# A nanobody against a DUF4440 protein

The site on this DUF4440 domain-containing protein from Paracoccaceae is made largely of loops, with parts of helix and strand alongside. It mixes greasy side chains with charged ones and exposed backbone, so a binder has to cover nonpolar surface without leaving polar groups buried and unpaired.

Target: MTPEDLPKLYASAFGKGDAETVGTWLAPDADVVTLTGGLAEGAEEARSLMRSEFAGIFAGAKLVSGKGRLRPLGPGATILTQRYVVAGARDETGAELPRIGCQLTAMLVATREGWRVVNWALVAV

Starting nanobody: QVQLVETGGGLVQPGGSLRLSCTASGFTFRFRIMTWYRQAPGKQRELVAVITPSGGDTNYTDSVRGRFTISRDNTKNMVYLQMNSLKPEDTAVYYCNVIFGGSWGQGTQVTVSS

Computed backbone of the complex, before any changes:
């Protein structure tokens, strides 16, 4: 996973409900905010939270990619901002929600083991 | 804990208008998707309207589109539902909620009758 590829890889994983692949991108101490307002501190909490959301609100949902941007902070750190539209999400009663515009903001750092996300925020806009 | 207080319901004639208000607390309101639901006697609770945190995107169930407007004031932690051209079919208890909120308020009764 690289910062340039992350937007496409996330849209693919989202459409498959693949929380485990998304979880492999997270640093062990990553901070995560999900679209539902769920908060996770650390990769284990984040995997659990994302797994439950893919089984619920996002089951059968997809991301439609919009504008994306990388802001380098140095040779080994960058901020990704990526616009998406969520189509096919469902509320807690199972009713289909309208399309939801959102933005992913992620902070990535290069490590000896590759790029890792240290902060992930997916927020409705 | 999430708390939601709905107000503004009442008895109104067909064709009339009402404005519902919802005061929300117990979460970071400005970052959350807010909703209005309604429950008519003998029916399941149904989604009426949804609004994004910025207020820039809204959507509605088909039966109210063009008649109802959802809005929010992030400085006051309030959500509103402006209901125009009311019909007897709009008679229900109306509830606001945060998306995936764990609890419901008491709701506010709207009755559209001659």
């Amino acid at each position: 996973m690289t910062p340039e590829d992350l937007p496409k890889l996330y849209a693919s994983a989202f459409g498959k409900g693949d929380a485990e692949t998304v979880g492999t991108w997270l640093a062990p101490d990553a901070d995560v905010v999900t679209l539902t307002g769920g908060l996770a501190e650390g990769a284990e909490e984040a995997r659990s939270l994302m797994r439950s959301e893919f089984a619920g609100i996002f089951a059968g949902a997809k991301l439609v990619s919009g504008k994306g941007r990388l802001r380098p902070l140095g040779p080994g750190a960058t901020i990704l901002t990526q616009r998406y539209v969520v189509a096919g999400a469902r509320d807690e009663t199972g009713a289909e929600l309208p399309r939801i515009g959102c933005q992913l903001t992620a902070m990535l750092v290069a490590t000896r083991e590759g790029w890792r996300v240290v902060n992930w925020a997916l927020v409705a806009v | 804990q999430v708390q939601l207080v709905e107000t503004g319901g009442g008895l109104v004639q067909p064709g009339g208008s009402l404005r519902l208000s919802c005061t929300a607390s117990g979460f970071t309101f400005r970052f959350r998707i807010m909703t209005w639901y309604r429950q008519a006697p003998g029916k399941q609770r149904e989604l009426v309207a949804v609004i994004t945190p910025s207020g820039g995107d809204t959507n509605y169930t088909d039966s109210v589109r063009g008649r109802f407007t959802i809005s929010r004031d992030n400085t006051k932690n309030m959500v509103y539902l402006q209901m125009n051209s009311l019909k007897p079919e709009d008679t229900a208890v109306y509830y606001c909620n945060v998306i995936f909120g764990g609890s419901w308020g008491q709701g506010t009764q709207v009755t559209v009758s001659s």

All structures and binding outcomes here are predictions, with no affinity measurements behind them. Numbering is sequential along each chain and follows no antibody scheme. Mutations are always in the nanobody, and each variant is compared with its parent, the best design so far.

## 1. P53A/I99V

P53A/I99V scores below the starting design. In the parent, Pro53 of CDR2 rests on target Ala124, and Ile99 of CDR3 on target Leu97. Both replacements remove nonpolar bulk, and alanine also frees the backbone. The variant has no reliable pose, and the two effects cannot be separated.

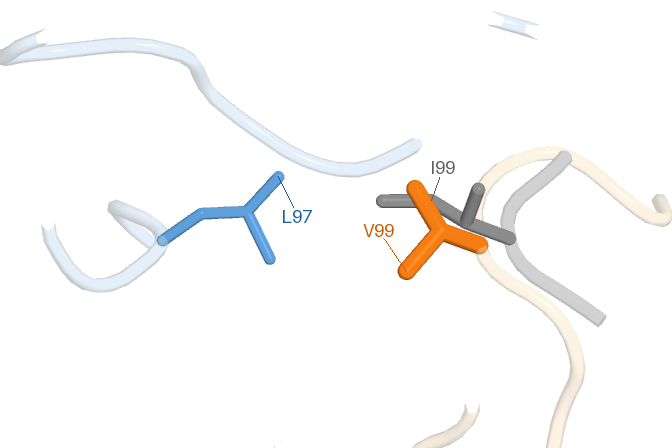
I99V beside target Leu97, with the old side chain gray, the new one orange and target residues blue. Throughout, dashed lines are the polar contacts of just the one model drawn; the text goes by what most predictions agree on, which may be fewer bonds.

## 2. F100W

F100W is predicted to stabilize the complex and becomes the parent. Phe100 of CDR3 lies against target Thr36, Ile57 and Asp91. Tryptophan keeps these contacts and extends to target Leu35, Phe58, Leu97 and Ile100. It also hydrogen-bonds to the backbone of target Arg90, while its own backbone bonds to target Glu92. The indole probably suits this spot because it combines a broader nonpolar face with an NH donor that phenylalanine lacks.

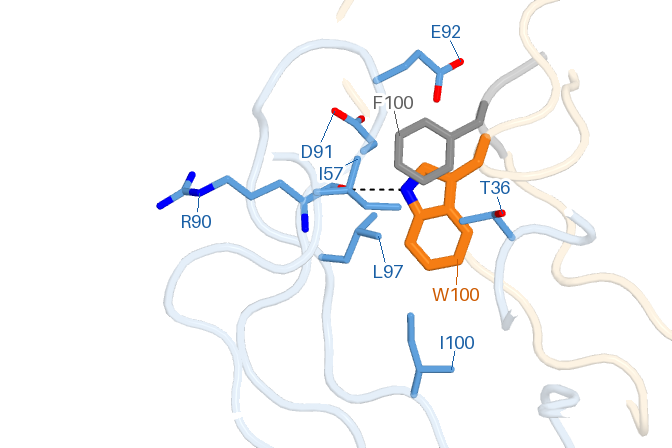
F100W among target Thr36, Ile57, Arg90, Asp91, Glu92, Leu97 and Ile100.

## 3. I33Y/W100T

The I33Y/W100T variant scores far below its parent and has no dependable pose. Threonine is too short to span the surface that Trp100 covers. In CDR1, tyrosine puts a long ring where Ile33 fits against target Ile100 and Ala124. Lost packing, crowding or both could be responsible.

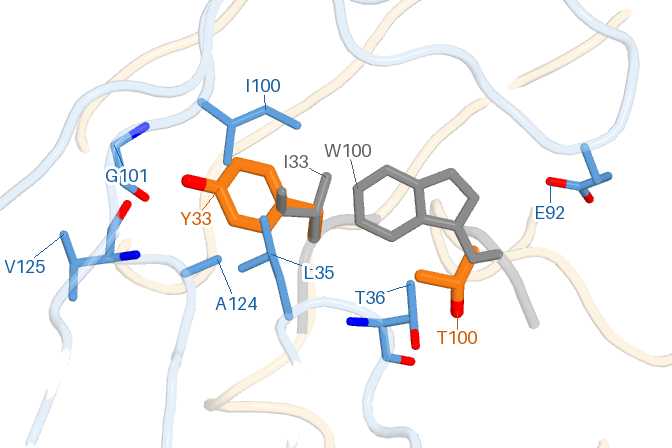
W100T and I33Y laid onto the parent's pose, near target Leu35, Thr36, Ile100 and Ala124.

## 4. T52N

With T52N, the design scores above the parent, and the mutation is carried forward. Thr52 of CDR2 hydrogen-bonds to target Val125 in the starting design but only grazes it in the current parent. Asparagine packs against Val125 and restores a bond to its backbone, plausibly because the amide reaches farther than the hydroxyl. The gain comes even though the nanobody's Trp100 loses its backbone bond to target Glu92.

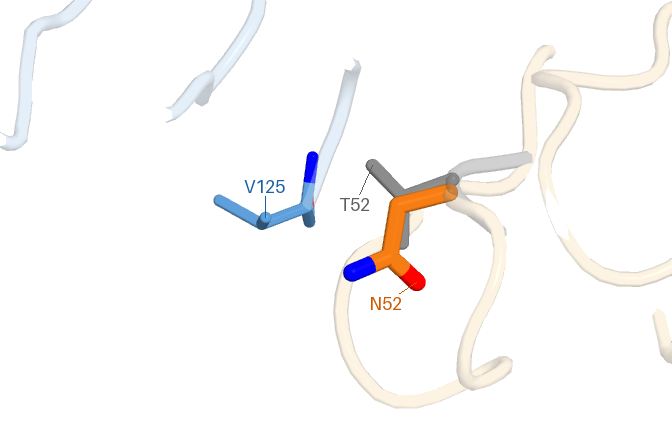
T52N beside target Val125.

## 5. N52D/G101N

N52D/G101N is predicted to destabilize the complex severely. Aspartate keeps the shape of Asn52 but trades its donor group for a negative charge, probably a poor match for the backbone oxygens of target Val125. Gly101 of CDR3, which only brushes target Glu92, gains a side chain and loses flexibility. With no trustworthy pose, either explanation remains possible.

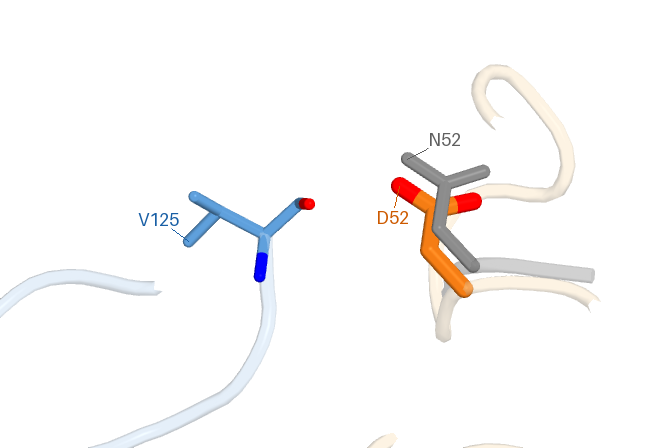
N52D beside target Val125.

## 6. F31Y/W100I

F31Y/W100I falls far below the parent, and its placement on the target is uncertain. Phe31 of CDR1 has only slight contact with target Ala124 and merely gains a hydroxyl. Isoleucine at 100 stays hydrophobic but gives up the broad ring and the donor for the backbone of target Arg90. That seems the likelier cause, although it is not isolated here.

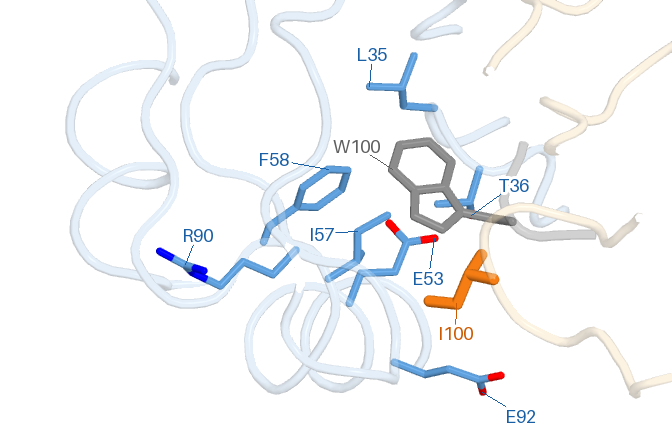
W100I among target Leu35, Thr36, Ile57, Phe58 and Arg90.

## 7. N59M

N59M scores level with the parent, so Asn59 stays. Both side chains sit against target Pro98 from CDR2. Methionine finds no new partner, suggesting that greasiness alone adds little here.

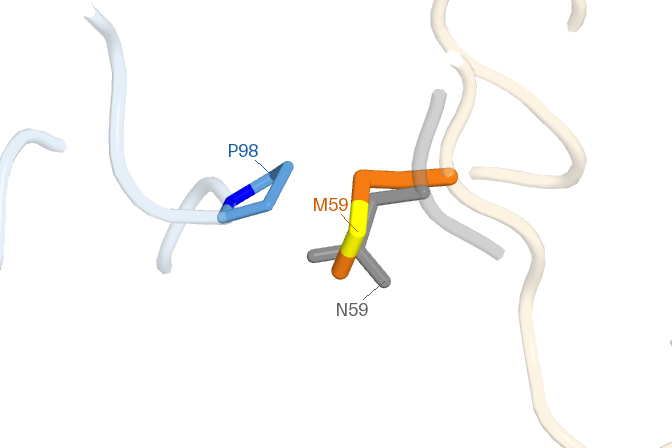
N59M beside target Pro98.

## 8. I99G

On its own, I99G is predicted to destabilize the complex sharply, and no convincing pose remains. Glycine removes the whole side chain that meets target Leu97. It may also loosen CDR3 immediately before the nanobody's Trp100, so the cost could involve both packing and loop shape.

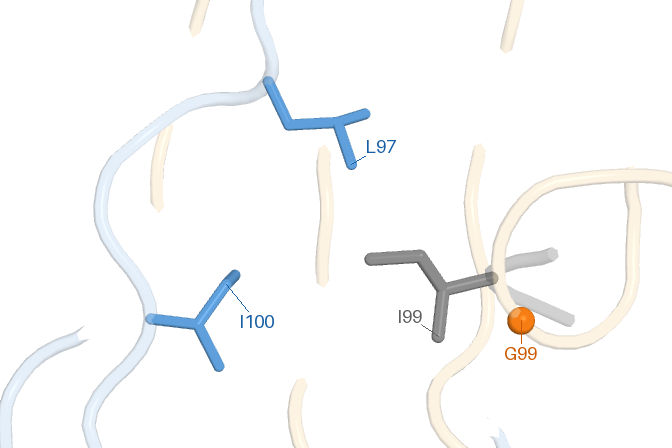
I99G near target Leu97 and Ile100.

## 9. D57Y/N59P

D57Y/N59P scores above the parent and replaces it. Asp57 of CDR2 has no lasting target contact, whereas tyrosine lightly touches target Pro98 and Arg99. Pro59 packs against target Pro98 as asparagine did, and farther away the backbone of the nanobody's Gly102 gains a hydrogen bond to target Glu92. A stiffer CDR2 or the added aromatic surface could help, but neither mutation can be credited alone.

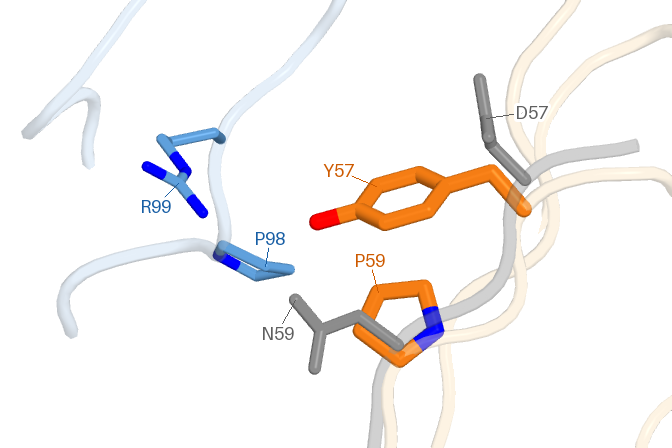
N59P and D57Y beside target Pro98 and Arg99.

## 10. F31E/G102T

F31E/G102T is predicted to stabilize the complex, and both mutations pass into the parent. Glu31 skims target Ala124 just as phenylalanine did. In CDR3, Thr102 keeps only a faint contact with target Glu92, without glycine's backbone hydrogen bond. These contacts do not explain the gain.

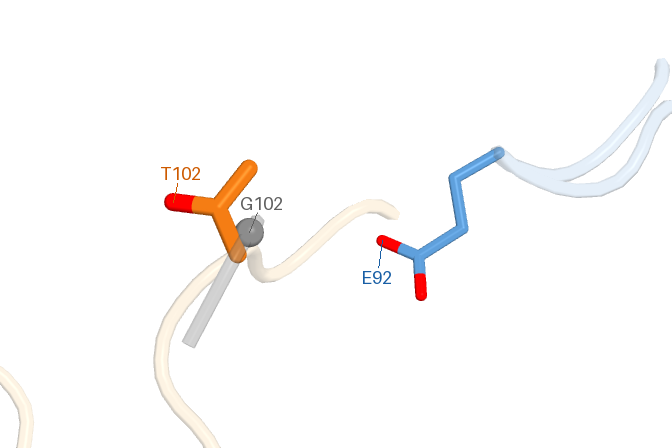
G102T beside target Glu92.

## 11. W100G

W100G scores far below the parent. Glycine strips away the ring that packs against target Leu35, Thr36, Ile57, Phe58, Leu97 and Ile100, along with the bond to the backbone of target Arg90. The model no longer settles on a pose. As a single mutation, this supports reading Trp100 as an anchor.

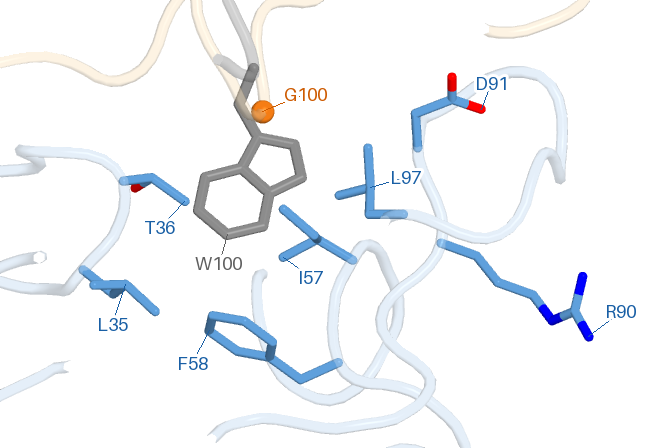
W100G among target Leu35, Thr36, Ile57, Phe58, Arg90 and Leu97.

## 12. I33W

The single mutation I33W is predicted to destabilize the complex greatly, leaving no reliable pose. Ile33 fits against target Ile100 and Ala124, where an indole probably has too little room. Crowding would also fit the earlier variant carrying Tyr33.

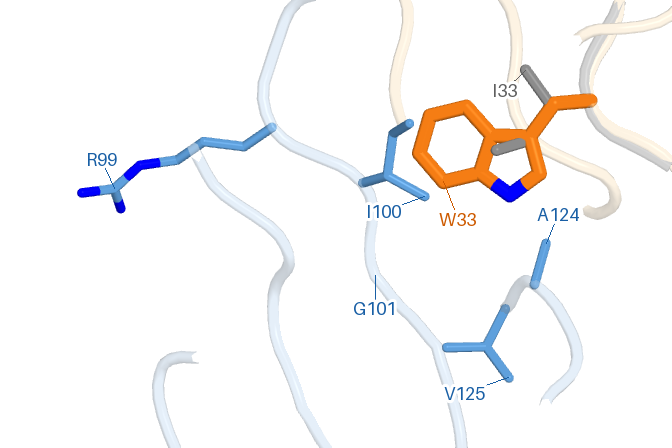
I33W laid onto the parent's pose, near target Arg99, Ile100, Ala124 and Val125.

## 13. V50I/Y57L

V50I/Y57L comes in below the parent. In CDR2, isoleucine at 50 keeps valine's contact with target Pro98 and adds no other. Leucine at 57 loses tyrosine's light touch on target Pro98 and Arg99. That loss may matter, though the extra bulk at 50 could contribute too.

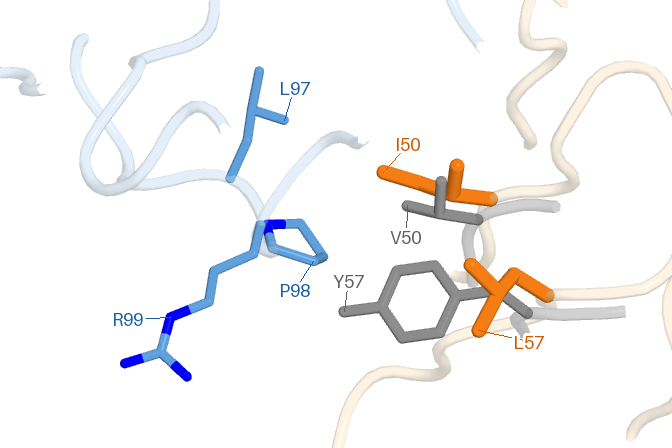
V50I and Y57L near target Leu97, Pro98 and Arg99.

## 14. N52S/P59T

For N52S/P59T, the predicted destabilization is large. Asn52 packs against target Val125 in this parent, now without the hydrogen bond, and the shorter serine hardly reaches it. Thr59 still meets target Pro98 but lacks proline's backbone constraint. Reduced reach and a looser CDR2 are both plausible causes.

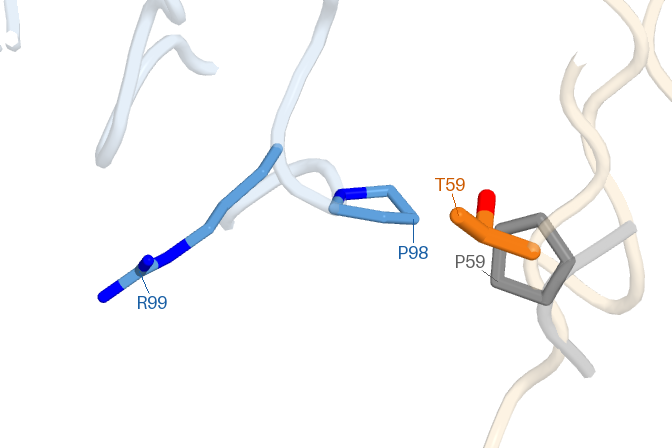
P59T beside target Pro98 and Arg99.

## 15. Y57E/G101V

Y57E/G101V scores far below the parent. Glu57 makes no steady target contact, so no salt bridge to target Arg99 replaces the light contacts of tyrosine. Val101 brushes target Glu92 as glycine did. Such small changes hardly account for the drop; a branched residue at 101 may strain CDR3.

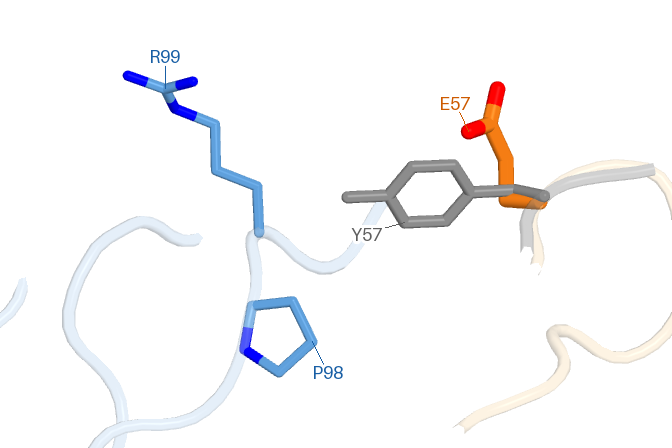
Y57E near target Pro98 and Arg99.

## 16. V50M/I99G

V50M/I99G is predicted to destabilize the complex heavily and yields no credible pose. Methionine lengthens the side chain facing target Pro98, while glycine removes the packing of Ile99 against target Leu97 and Ile100. I99G alone was already very costly in an earlier parent, so little can be inferred about Met50.

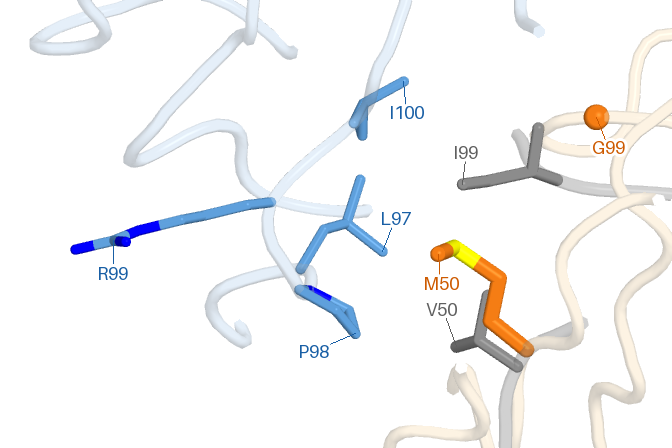
V50M and I99G near target Leu97, Pro98, Arg99 and Ile100.

## The resulting design

Variant 10 is the best overall, carrying F31E/T52N/D57Y/N59P/F100W/G102T. It scores far above the starting nanobody, and its interface is predicted with confidence.

Final nanobody: QVQLVETGGGLVQPGGSLRLSCTASGFTFRERIMTWYRQAPGKQRELVAVINPSGGYTPYTDSVRGRFTISRDNTKNMVYLQMNSLKPEDTAVYYCNVIWGTSWGQGTQVTVSS

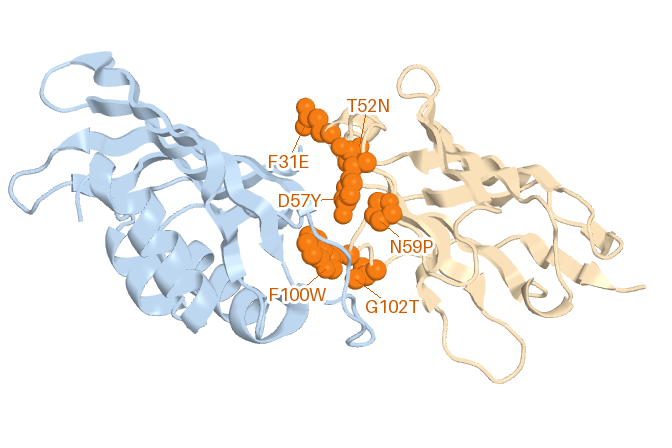
The whole final complex, with the target pale blue, the nanobody pale orange and side chains that differ from the start as orange spheres.

## What this target wants

The predictions favor a CDR3 with tryptophan at 100, covering the largely nonpolar patch around target Leu35, Ile57 and Phe58 while hydrogen-bonding to the backbone of target Arg90. Beside it, they favor a branched aliphatic residue, Ile99, against target Leu97 and Ile100. In CDR1, the compact Ile33 suits target Ile100 and Ala124. The nanobody's Arg32 and framework Tyr37 supply hydrogen bonds to the backbone of target Thr36 and to target Asp91, respectively, though neither is varied here.

In CDR2, the models favor a neutral amide at 52 that reaches target Val125, with Pro53 alongside on target Ala124 and Val125, and Val50 and Pro59 against target Pro98. Tyr57 and Pro59 are supported only as a pair, as are Glu31 and Thr102.

The clearest things to avoid are glycine at nanobody position 99 or 100 and tryptophan at 33. Paired mutations also suggest caution with smaller side chains at 100, tyrosine at 33, aspartate or serine at 52, and replacements for Gly101 or Tyr57. Overall, the predictions favor a large ring where the target offers room for one, and compact nonpolar side chains around it.